# An antibody Fv against a cupin domain

The starting design is an antibody Fv set against a cupin type-2 domain-containing protein from Pseudomonadota.

Target sequence: MKLAAGGKIPPHTHPDERVTTVLSGTLFVGFGATFDETGMVSIPTGAVYVAPAQTPHYVWAKDGAVSYQEMGIGPTGTSFIPAKSPP

Starting design: VH: EVKLEESGGGLVQPGGSMKLSCAASGFTFEEYPFDWVRQSPEKGLEWVAEIQPESDGGAIHYAESVKGRFTVSRDDSKSSVYLQMNSLRAEDTGIYYCSGLTLQYWGQGTLVTVSA VL: QVVLTQSPGIMSASPGEKVTITCSASSSVNDFYWFQQKPGTSPKLWIYSNSDLMSGVPARFRGSGSGTSYSLTISRMEAEDAATYYCQQHFVPPYTFGGGTKLEIK

Modelled complex:
């Protein structure tokens, strides 16, 4: 999976736990139903983060393009959380 | 404002093919999933297909009733979603909606009639 | 796939009455949506994540439930609430809908 420089994935959930390994670049991760650029955690190349089942989270390729691998047991899906304002 | 507009519906004979289009505007198209949902008086709302953004793995899922016959695709450069429908049957008749951002936004629908 | 059984298929309520629409799932799900649709218009997402109201939805609406049993409740019926309501599980694909409930005002 790849995220272009400056790319964002808005708040979303999965029914299963997802384990993400960063393969190149640095992925910024936040937890919550509202995208908040402040306080996001940097996940560097070779590091891992976990999004628990049904836990809202969002990501950002703040410092350039990122490639990563997501893994889960399944069954899986993705649900994006409505924003308070339209994008 | 967010806008979704379906096109390409019409009358088609059983066994025929048809391609529906959905033009989207008012948001960053490549970041969001899209769905096709159809509606008939007989079955009500029926979820048809989902296409996820490439940034979230690009997963595609279909309802069992259309798997193998329908193909959903997207072209991020044109902010458009497509539904290629092959081997059409009478039970595929209905209004086809394009929906985006996990069913938060809906177009007005395009009518597909499959009749001899 | 998860089959949703929505009940009742049709009902009427007087202004001010409490309305309850139910939806049961053939297997446990943990992400549930409700839609409102009026004649001649597209469906509108009304409730998401089991109980969260979309912006602009009146506070008299409530979503509740877990597992295999979900409900939409209107605490006091208003004439504008007359519509068809659909439930949907949005937990695992295919994201199936219930058969709908036509709610009429008396």
């Amino acid at each position: 999976m790849k995220l272009a420089a400056g790319g964002k994935i808005p708040p979303h959930t999965h029914p299963d736990e997802r384990v993400t390994t960063v393969l190149s670049g640095t992925l910024f991760v936040g937890f919550g139903a509202t995208f908040d650029e402040t306080g996001m955690v940097s996940i560097p190349t070779g590091a891992v983060y976990v999004a628990p089942a049904q836990t809202p989270h969002y990501v950002w390729a703040k410092d350039g393009a990122v490639s990563y691998q997501e893994m889960g047991i399944g069954p899986t899906g993705t649900s994006f959380i409505p924003a308070k304002s339209p994008p | 404002e967010v806008k979704l507009e379906e096109s390409g519906g019409g009358l088609v004979q059983p066994g025929g093919s048809m391609k529906l289009s959905c033009a989207a505007s008012g948001f960053t198209f490549e970041e969001y999933p899209f769905d096709w949902v159809r509606q008939s008086p007989e079955k009500g709302l029926e979820w048809v297909a989902e296409i996820q953004p490439e940034s979230d793995g690009g997963a595609i899922h279909y309802a069992e009733s259309v798997k193998g016959r329908f193909t959903v695709s997207r072209d991020d450069s044109k902010s458009s979603v497509y539904l290629q429908m092959n081997s059409l049957r009478a039970e595929d008749t209905g209004i086809y909606y394009c929906s985006g951002l996990t069913l938060q936004y809906w177009g007005q629908g395009t009518l597909v009639t499959v009749s001899a | 796939q998860v089959v949703l059984t929505q009940s009742p298929g049709i009902m009427s309520a007087s202004p001010g009455e409490k309305v309850t629409i139910t939806c049961s799932a053939s297997s446990s799900v943990n992400d549930f949506y409700w839609f409102q649709q009026k004649p001649g218009t597209s469906p509108k997402l009304w409730i998401y994540s089991n109980s969260d109201l979309m912006s602009g939805v009146p506070a008299r609406f409530r979503g509740s439930g877990s597992g295999t049993s979900y409900s939409l409740t209107i605490s006091r019926m208003e004439a504008e609430d007359a519509a068809t309501y659909y439930c949907q599980q949005h937990f695992v694909p295919p994201y199936t809908f219930g058969g709908g409930t036509k709610l009429e005002i008396k």

Residues are numbered sequentially along each chain, without an antibody numbering scheme. Binder residues are marked heavy or light, and all others belong to the target. Structures and outcomes alike are computed, with each effect judged by comparing predicted interfaces rather than by measurement.

The Fv sits mainly on the target's C-terminal loop, from P75 to P87. Heavy CDR-H1 lies against P10, F80 and P87, heavy CDR-H2 reaches I9, Y68 and T78, and heavy CDR-H3 follows S79, F80 and P82. The light chain hydrogen bonds to S79 and Q54 and rests against P15, P75 and P82. Each step is made on the current lead and compared with it.

## CDR-H1 and CDR-L3

The first step combines heavy E31D with light F91L/P93Y. Heavy E31 grazes K8, P10 and F80, light F91 rests on P15 and Q54, and light P93 brushes T76 and G77. The combination is expected to reduce affinity, so the starting design remains the lead. The model cannot place the variant with confidence. Losing a ring against P15 or a proline that shapes the loop could matter, but the swaps cannot be separated.

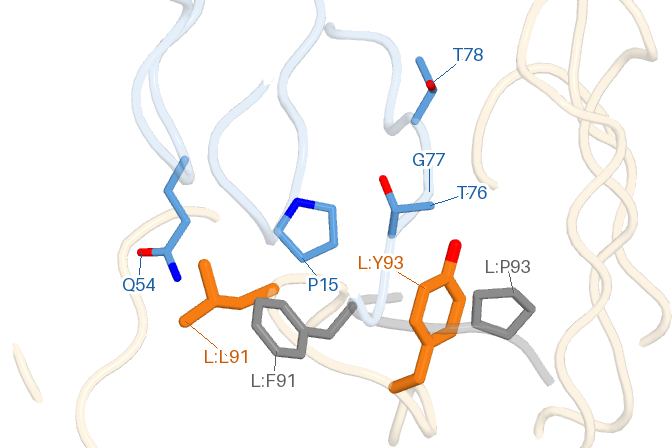
Light F91L/P93Y near P15, Q54, T76, G77 and T78, with old side chains in gray, new ones in orange and target residues in blue. In every panel, a dashed line is a polar contact in that particular model; the discussion ignores those that don't recur across predictions.

Heavy G26M changes a CDR-H1 glycine that has no steady contact with the target. It is expected to enhance affinity greatly and becomes the current lead. The methionine makes no steady contact either, but heavy V2 now meets P87, heavy E31 settles on P10 and heavy Q52 on T78. The effect appears indirect, perhaps because replacing a flexible glycine changes how the loop sits.

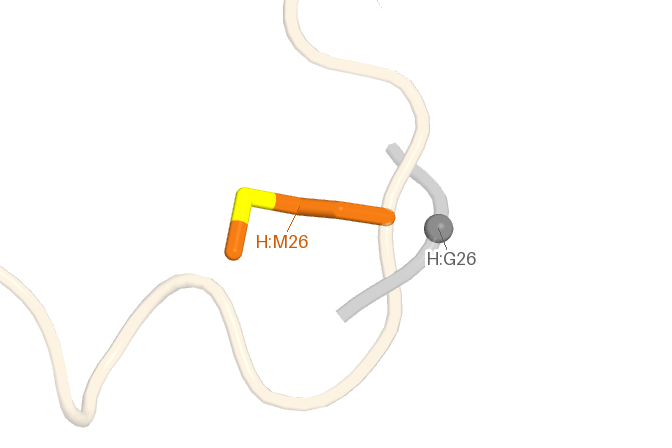
Heavy G26M, with no target residue close enough to be drawn.

## CDR-H2 and the surface around I9

The next step joins heavy S55A/D56F with light F91Y. Heavy S55 lies against I9 and bonds to Y68 through its backbone. Heavy D56 hydrogen bonds to T78 while sitting near the like charge of E70, and light F91 covers P15 and Q54. Together the swaps are expected to enhance affinity, and all three are carried forward.

Heavy A55 and light Y91 keep their predecessors' contacts, while heavy F56 nestles among I9, H12, H14, T78 and F80. Elsewhere, heavy F27 loses its packing on P87 and light N30 its packing on Q54. Trading a repelled carboxylate for a well-surrounded ring is a plausible source of the gain, though no variant isolates it.

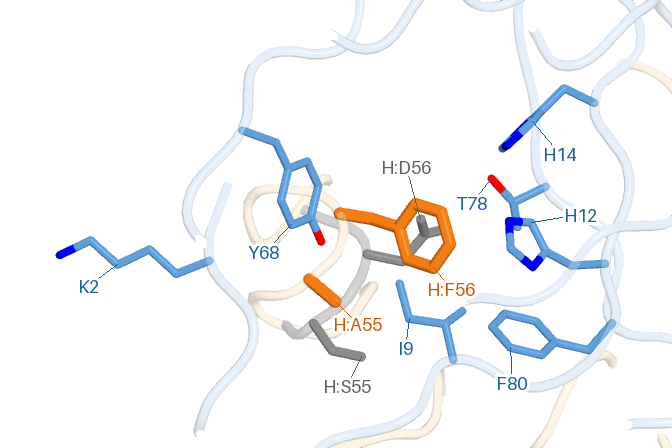
Heavy S55A/D56F with I9, H12, H14, Y68, T78 and F80.

## The stretch from T78 to P82

Heavy Q104, which hydrogen bonds to the F80 backbone and leans on P82, is swapped in Q104M. A large reduction in affinity is expected, and the lead stays as it is. Methionine lies along F80, I81 and P82 but loses the hydrogen bond. The extra nonpolar contact apparently cannot make up for leaving that backbone group without its partner.

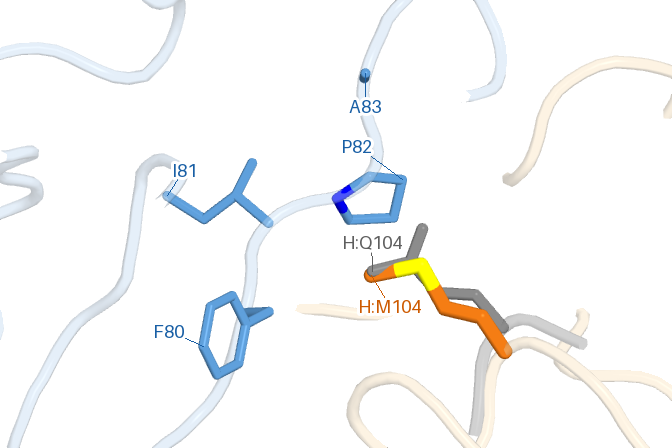
Heavy Q104M beside F80, I81, P82 and A83.

Light H90F replaces a histidine that presses against S79 and hydrogen bonds to it through both backbone and side chain. This swap is expected to reduce affinity sharply and is set aside. No reliable binding pose emerges. Phenylalanine keeps a ring but lacks the nitrogens that probably let histidine pair with the serine.

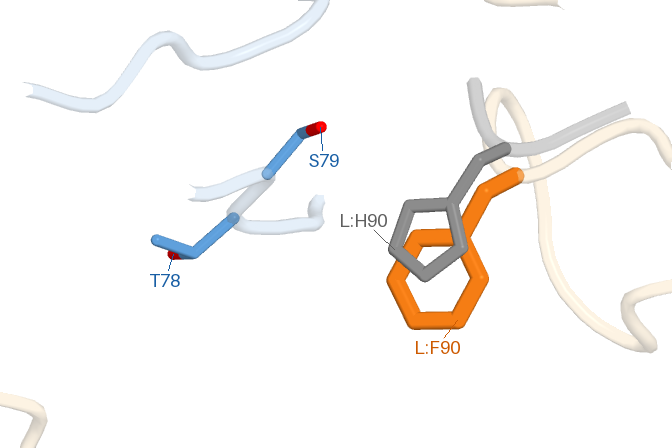
Light H90F next to T78 and S79.

Light Y95W acts on a tyrosine that hydrogen bonds to the T78 backbone. The expected result is reduced affinity, so the tyrosine stays. Tryptophan rests on G77 without making that bond, while light H90 loses its packing on S79 and light V92 on P15. The larger ring seems to unsettle its neighbours as well as removing the hydroxyl.

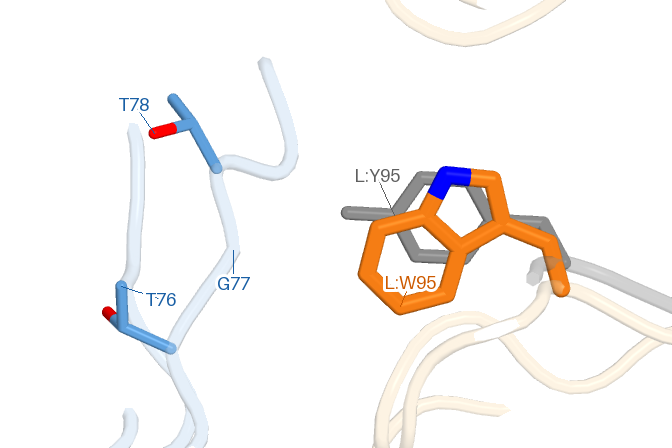
Light Y95W alongside T76, G77 and T78.

## CDR-H2 with the CDR3 loops

Heavy Q52N/A55F comes with light Y91V. In the current lead, heavy Q52 only skims T78 and F80, heavy A55 touches I9 and bonds to Y68 through its backbone, and light Y91 covers P15 and Q54. Affinity is expected to be greatly reduced, and none of the swaps is kept. With no trustworthy pose, the cause is open. Crowding at heavy 55 and loss of the ring at light 91 are both candidates.

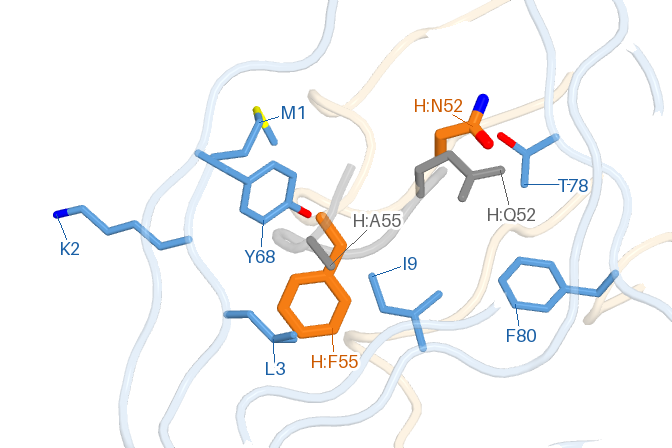
Heavy Q52N/A55F near L3, I9, Y68, T78 and F80.

Another step pairs heavy G57Y/L101R with light Y91F. Heavy G57 lies at the edge of M1, heavy L101 now rests on F80, and light Y91 sits on P15 and Q54. This set is expected to reduce affinity greatly, leaving the lead unchanged. The complex is not confidently placed. Since phenylalanine occupied light 91 in earlier leads, suspicion falls more on the bulk replacing glycine or the charge introduced beside F80.

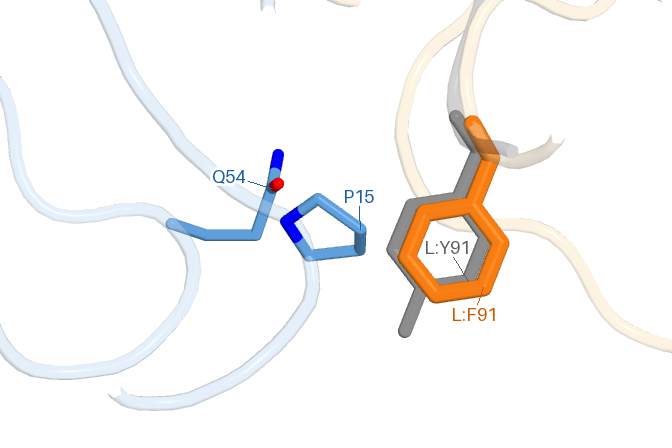
Light Y91F with P15 and Q54, the variant laid onto the current lead's pose.

Heavy A55W/T102I is tried with light V92M. Heavy A55 sits at I9 and Y68, heavy T102 contacts S79 and F80 and hydrogen bonds to the F80 backbone, and light V92 touches P15 and P75. A steep reduction in affinity is expected, and the set is dropped. The model finds no dependable arrangement. Tryptophan may be too large here, and isoleucine lacks threonine's hydroxyl, but neither can be blamed alone.

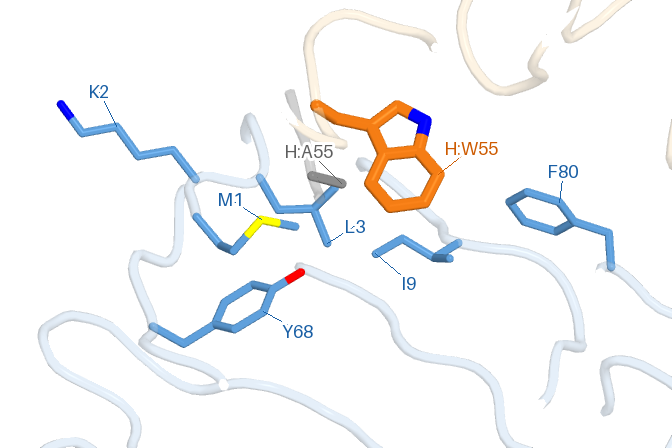
Heavy A55W near M1, K2, L3, I9, Y68 and F80.

## Around F80, S79 and the target's tail

Heavy L101I moves the branch point of a side chain that rests on F80. It is expected to enhance affinity, and the variant takes over as the current lead. Isoleucine lies against P87 instead, and heavy F27 regains its contact with that proline. The new shape probably helps gather a nonpolar cluster around the target's tail.

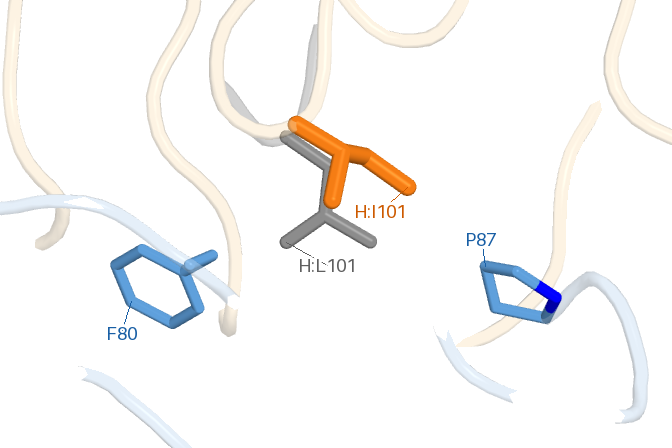
Heavy L101I with F80 and P87.

Light H90N puts a small amide in place of the histidine that bonds to and lies against S79. Affinity is expected to be much reduced, so histidine is retained. Asparagine still hydrogen bonds to S79, but the backbone bond and the packing are gone. Heavy Q52 and light N30 find new hydrogen bonds while giving up earlier contacts, and heavy T102 loses its packing on F80. Taken with light H90F, this suggests that the site needs both ring shape and polarity.

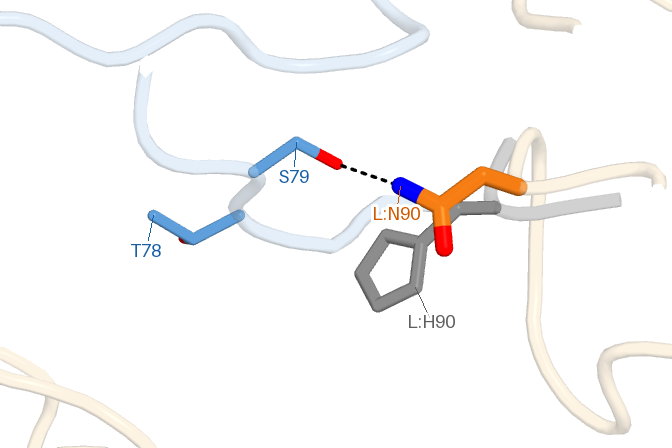
Light H90N beside T78 and S79.

Heavy A55P/T102E/Y105F spans CDR-H2 and CDR-H3. Heavy A55 by now touches L3 as well as I9 and Y68, heavy T102 holds S79 and F80, and heavy Y105 grazes P86 and P87. The trio is expected to reduce affinity substantially and is not adopted.

Proline preserves the alanine's contacts, and heavy F105 settles on P86. Glutamate keeps a bond to the F80 backbone but shifts from S79 toward T78, while heavy Q52 slips off T78 and heavy F56 off H14. A longer, charged side chain at heavy 102 may be disruptive, although the proline could also have altered CDR-H2.

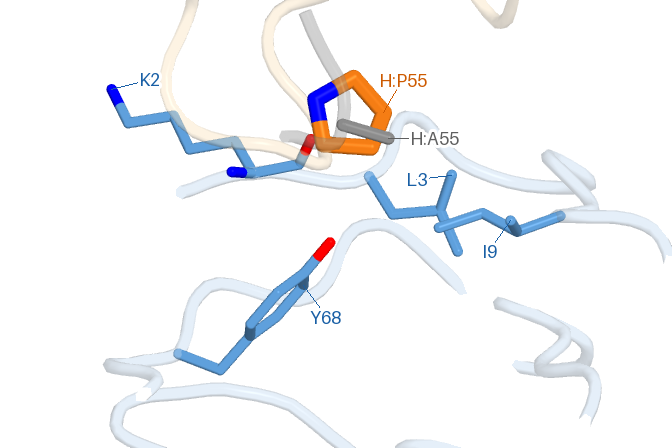
Heavy A55P near K2, L3, I9 and Y68.

## The CDR1 loops

Heavy F27Y adds a hydroxyl to a residue that lies against P87 and shares a backbone-to-backbone hydrogen bond with it. Affinity is expected to stay about the same, and the lead keeps phenylalanine. Tyrosine makes the same contacts, which suggests that the ring and main chain do the work.

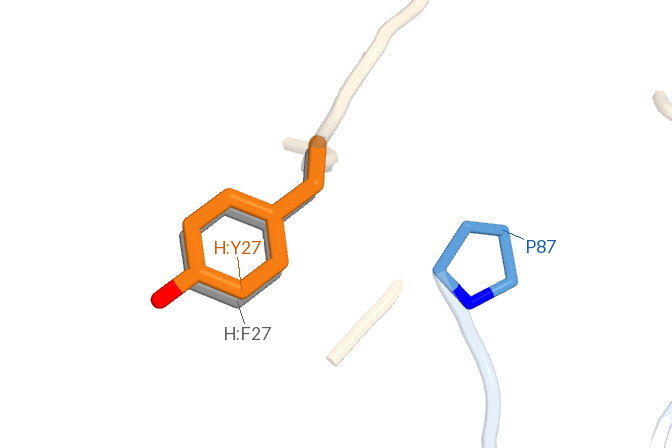
Heavy F27Y against P87.

Heavy E31L exchanges a glutamate resting on P10 for a nonpolar side chain. The swap is expected to reduce affinity markedly and goes no further. Leucine leaves P10 and only brushes K8 and F80. Heavy A55 loses its hold on I9 and Y68, and light N30 its backbone bond to Q54. Glutamate's unbranched reach may help seat the whole Fv.

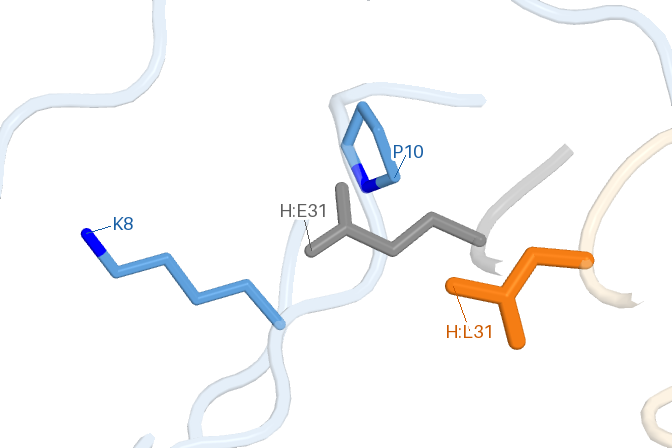
Heavy E31L near K8 and P10.

Light Y33W enlarges a ring that makes only glancing contact with S79 and F80. A large reduction in affinity is expected, and the lead stands. Tryptophan touches the same residues just as lightly, and heavy Q52 loses its packing on T78. These small changes do not explain the size of the effect.

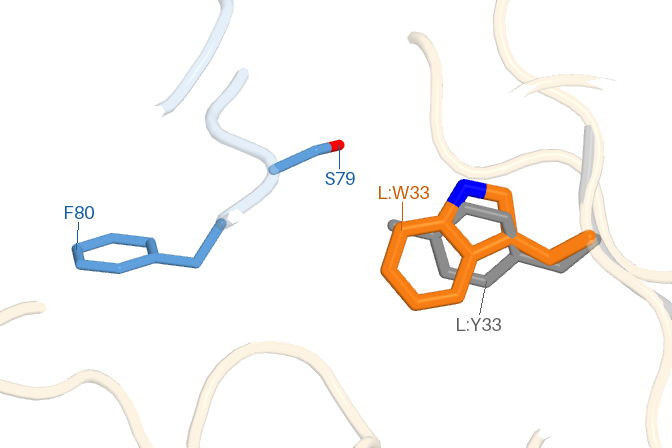
Light Y33W near S79 and F80.

## What this target wants

The best design carries heavy G26M/S55A/D56F/L101I and light F91Y. Its interface is confidently modelled, and it is expected to have much greater affinity than the start.

Final design: VH: EVKLEESGGGLVQPGGSMKLSCAASMFTFEEYPFDWVRQSPEKGLEWVAEIQPEAFGGAIHYAESVKGRFTVSRDDSKSSVYLQMNSLRAEDTGIYYCSGITLQYWGQGTLVTVSA VL: QVVLTQSPGIMSASPGEKVTITCSASSSVNDFYWFQQKPGTSPKLWIYSNSDLMSGVPARFRGSGSGTSYSLTISRMEAEDAATYYCQQHYVPPYTFGGGTKLEIK

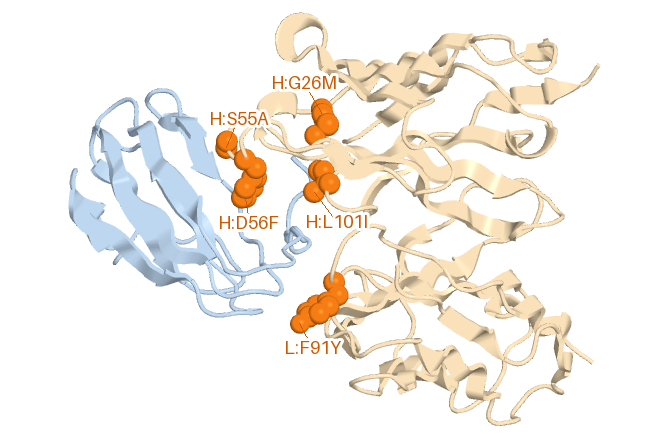
The whole final complex, with the target in pale blue, the binder in pale orange and side chains that differ from the start as orange spheres.

Along T78 to F80, the predictions favor closely fitted polar partners: light H90 for S79, light Y95 for the T78 backbone and heavy Q104 for the F80 backbone. Light D31 and heavy T102 also bond to this stretch, though neither was changed alone.

Around that core, they favor nonpolar packing. Heavy I101 and a ring at heavy 27, either phenylalanine or tyrosine, suit P87. The best design also has heavy F56 among I9, H12, H14 and F80, a small residue at heavy 55, and an aromatic at light 91 over P15, although the evidence for these comes from combined swaps. Heavy E31 is favored over leucine at P10, and heavy M26 over glycine despite making no steady contact.

The predictions argue against trading the core's hydrogen bonds for hydrophobic contact, shrinking light H90 to asparagine, or putting tryptophan at light 33 or 95. More tentatively, they discourage large rings at heavy 55 and 57 and charges at heavy 101 and 102.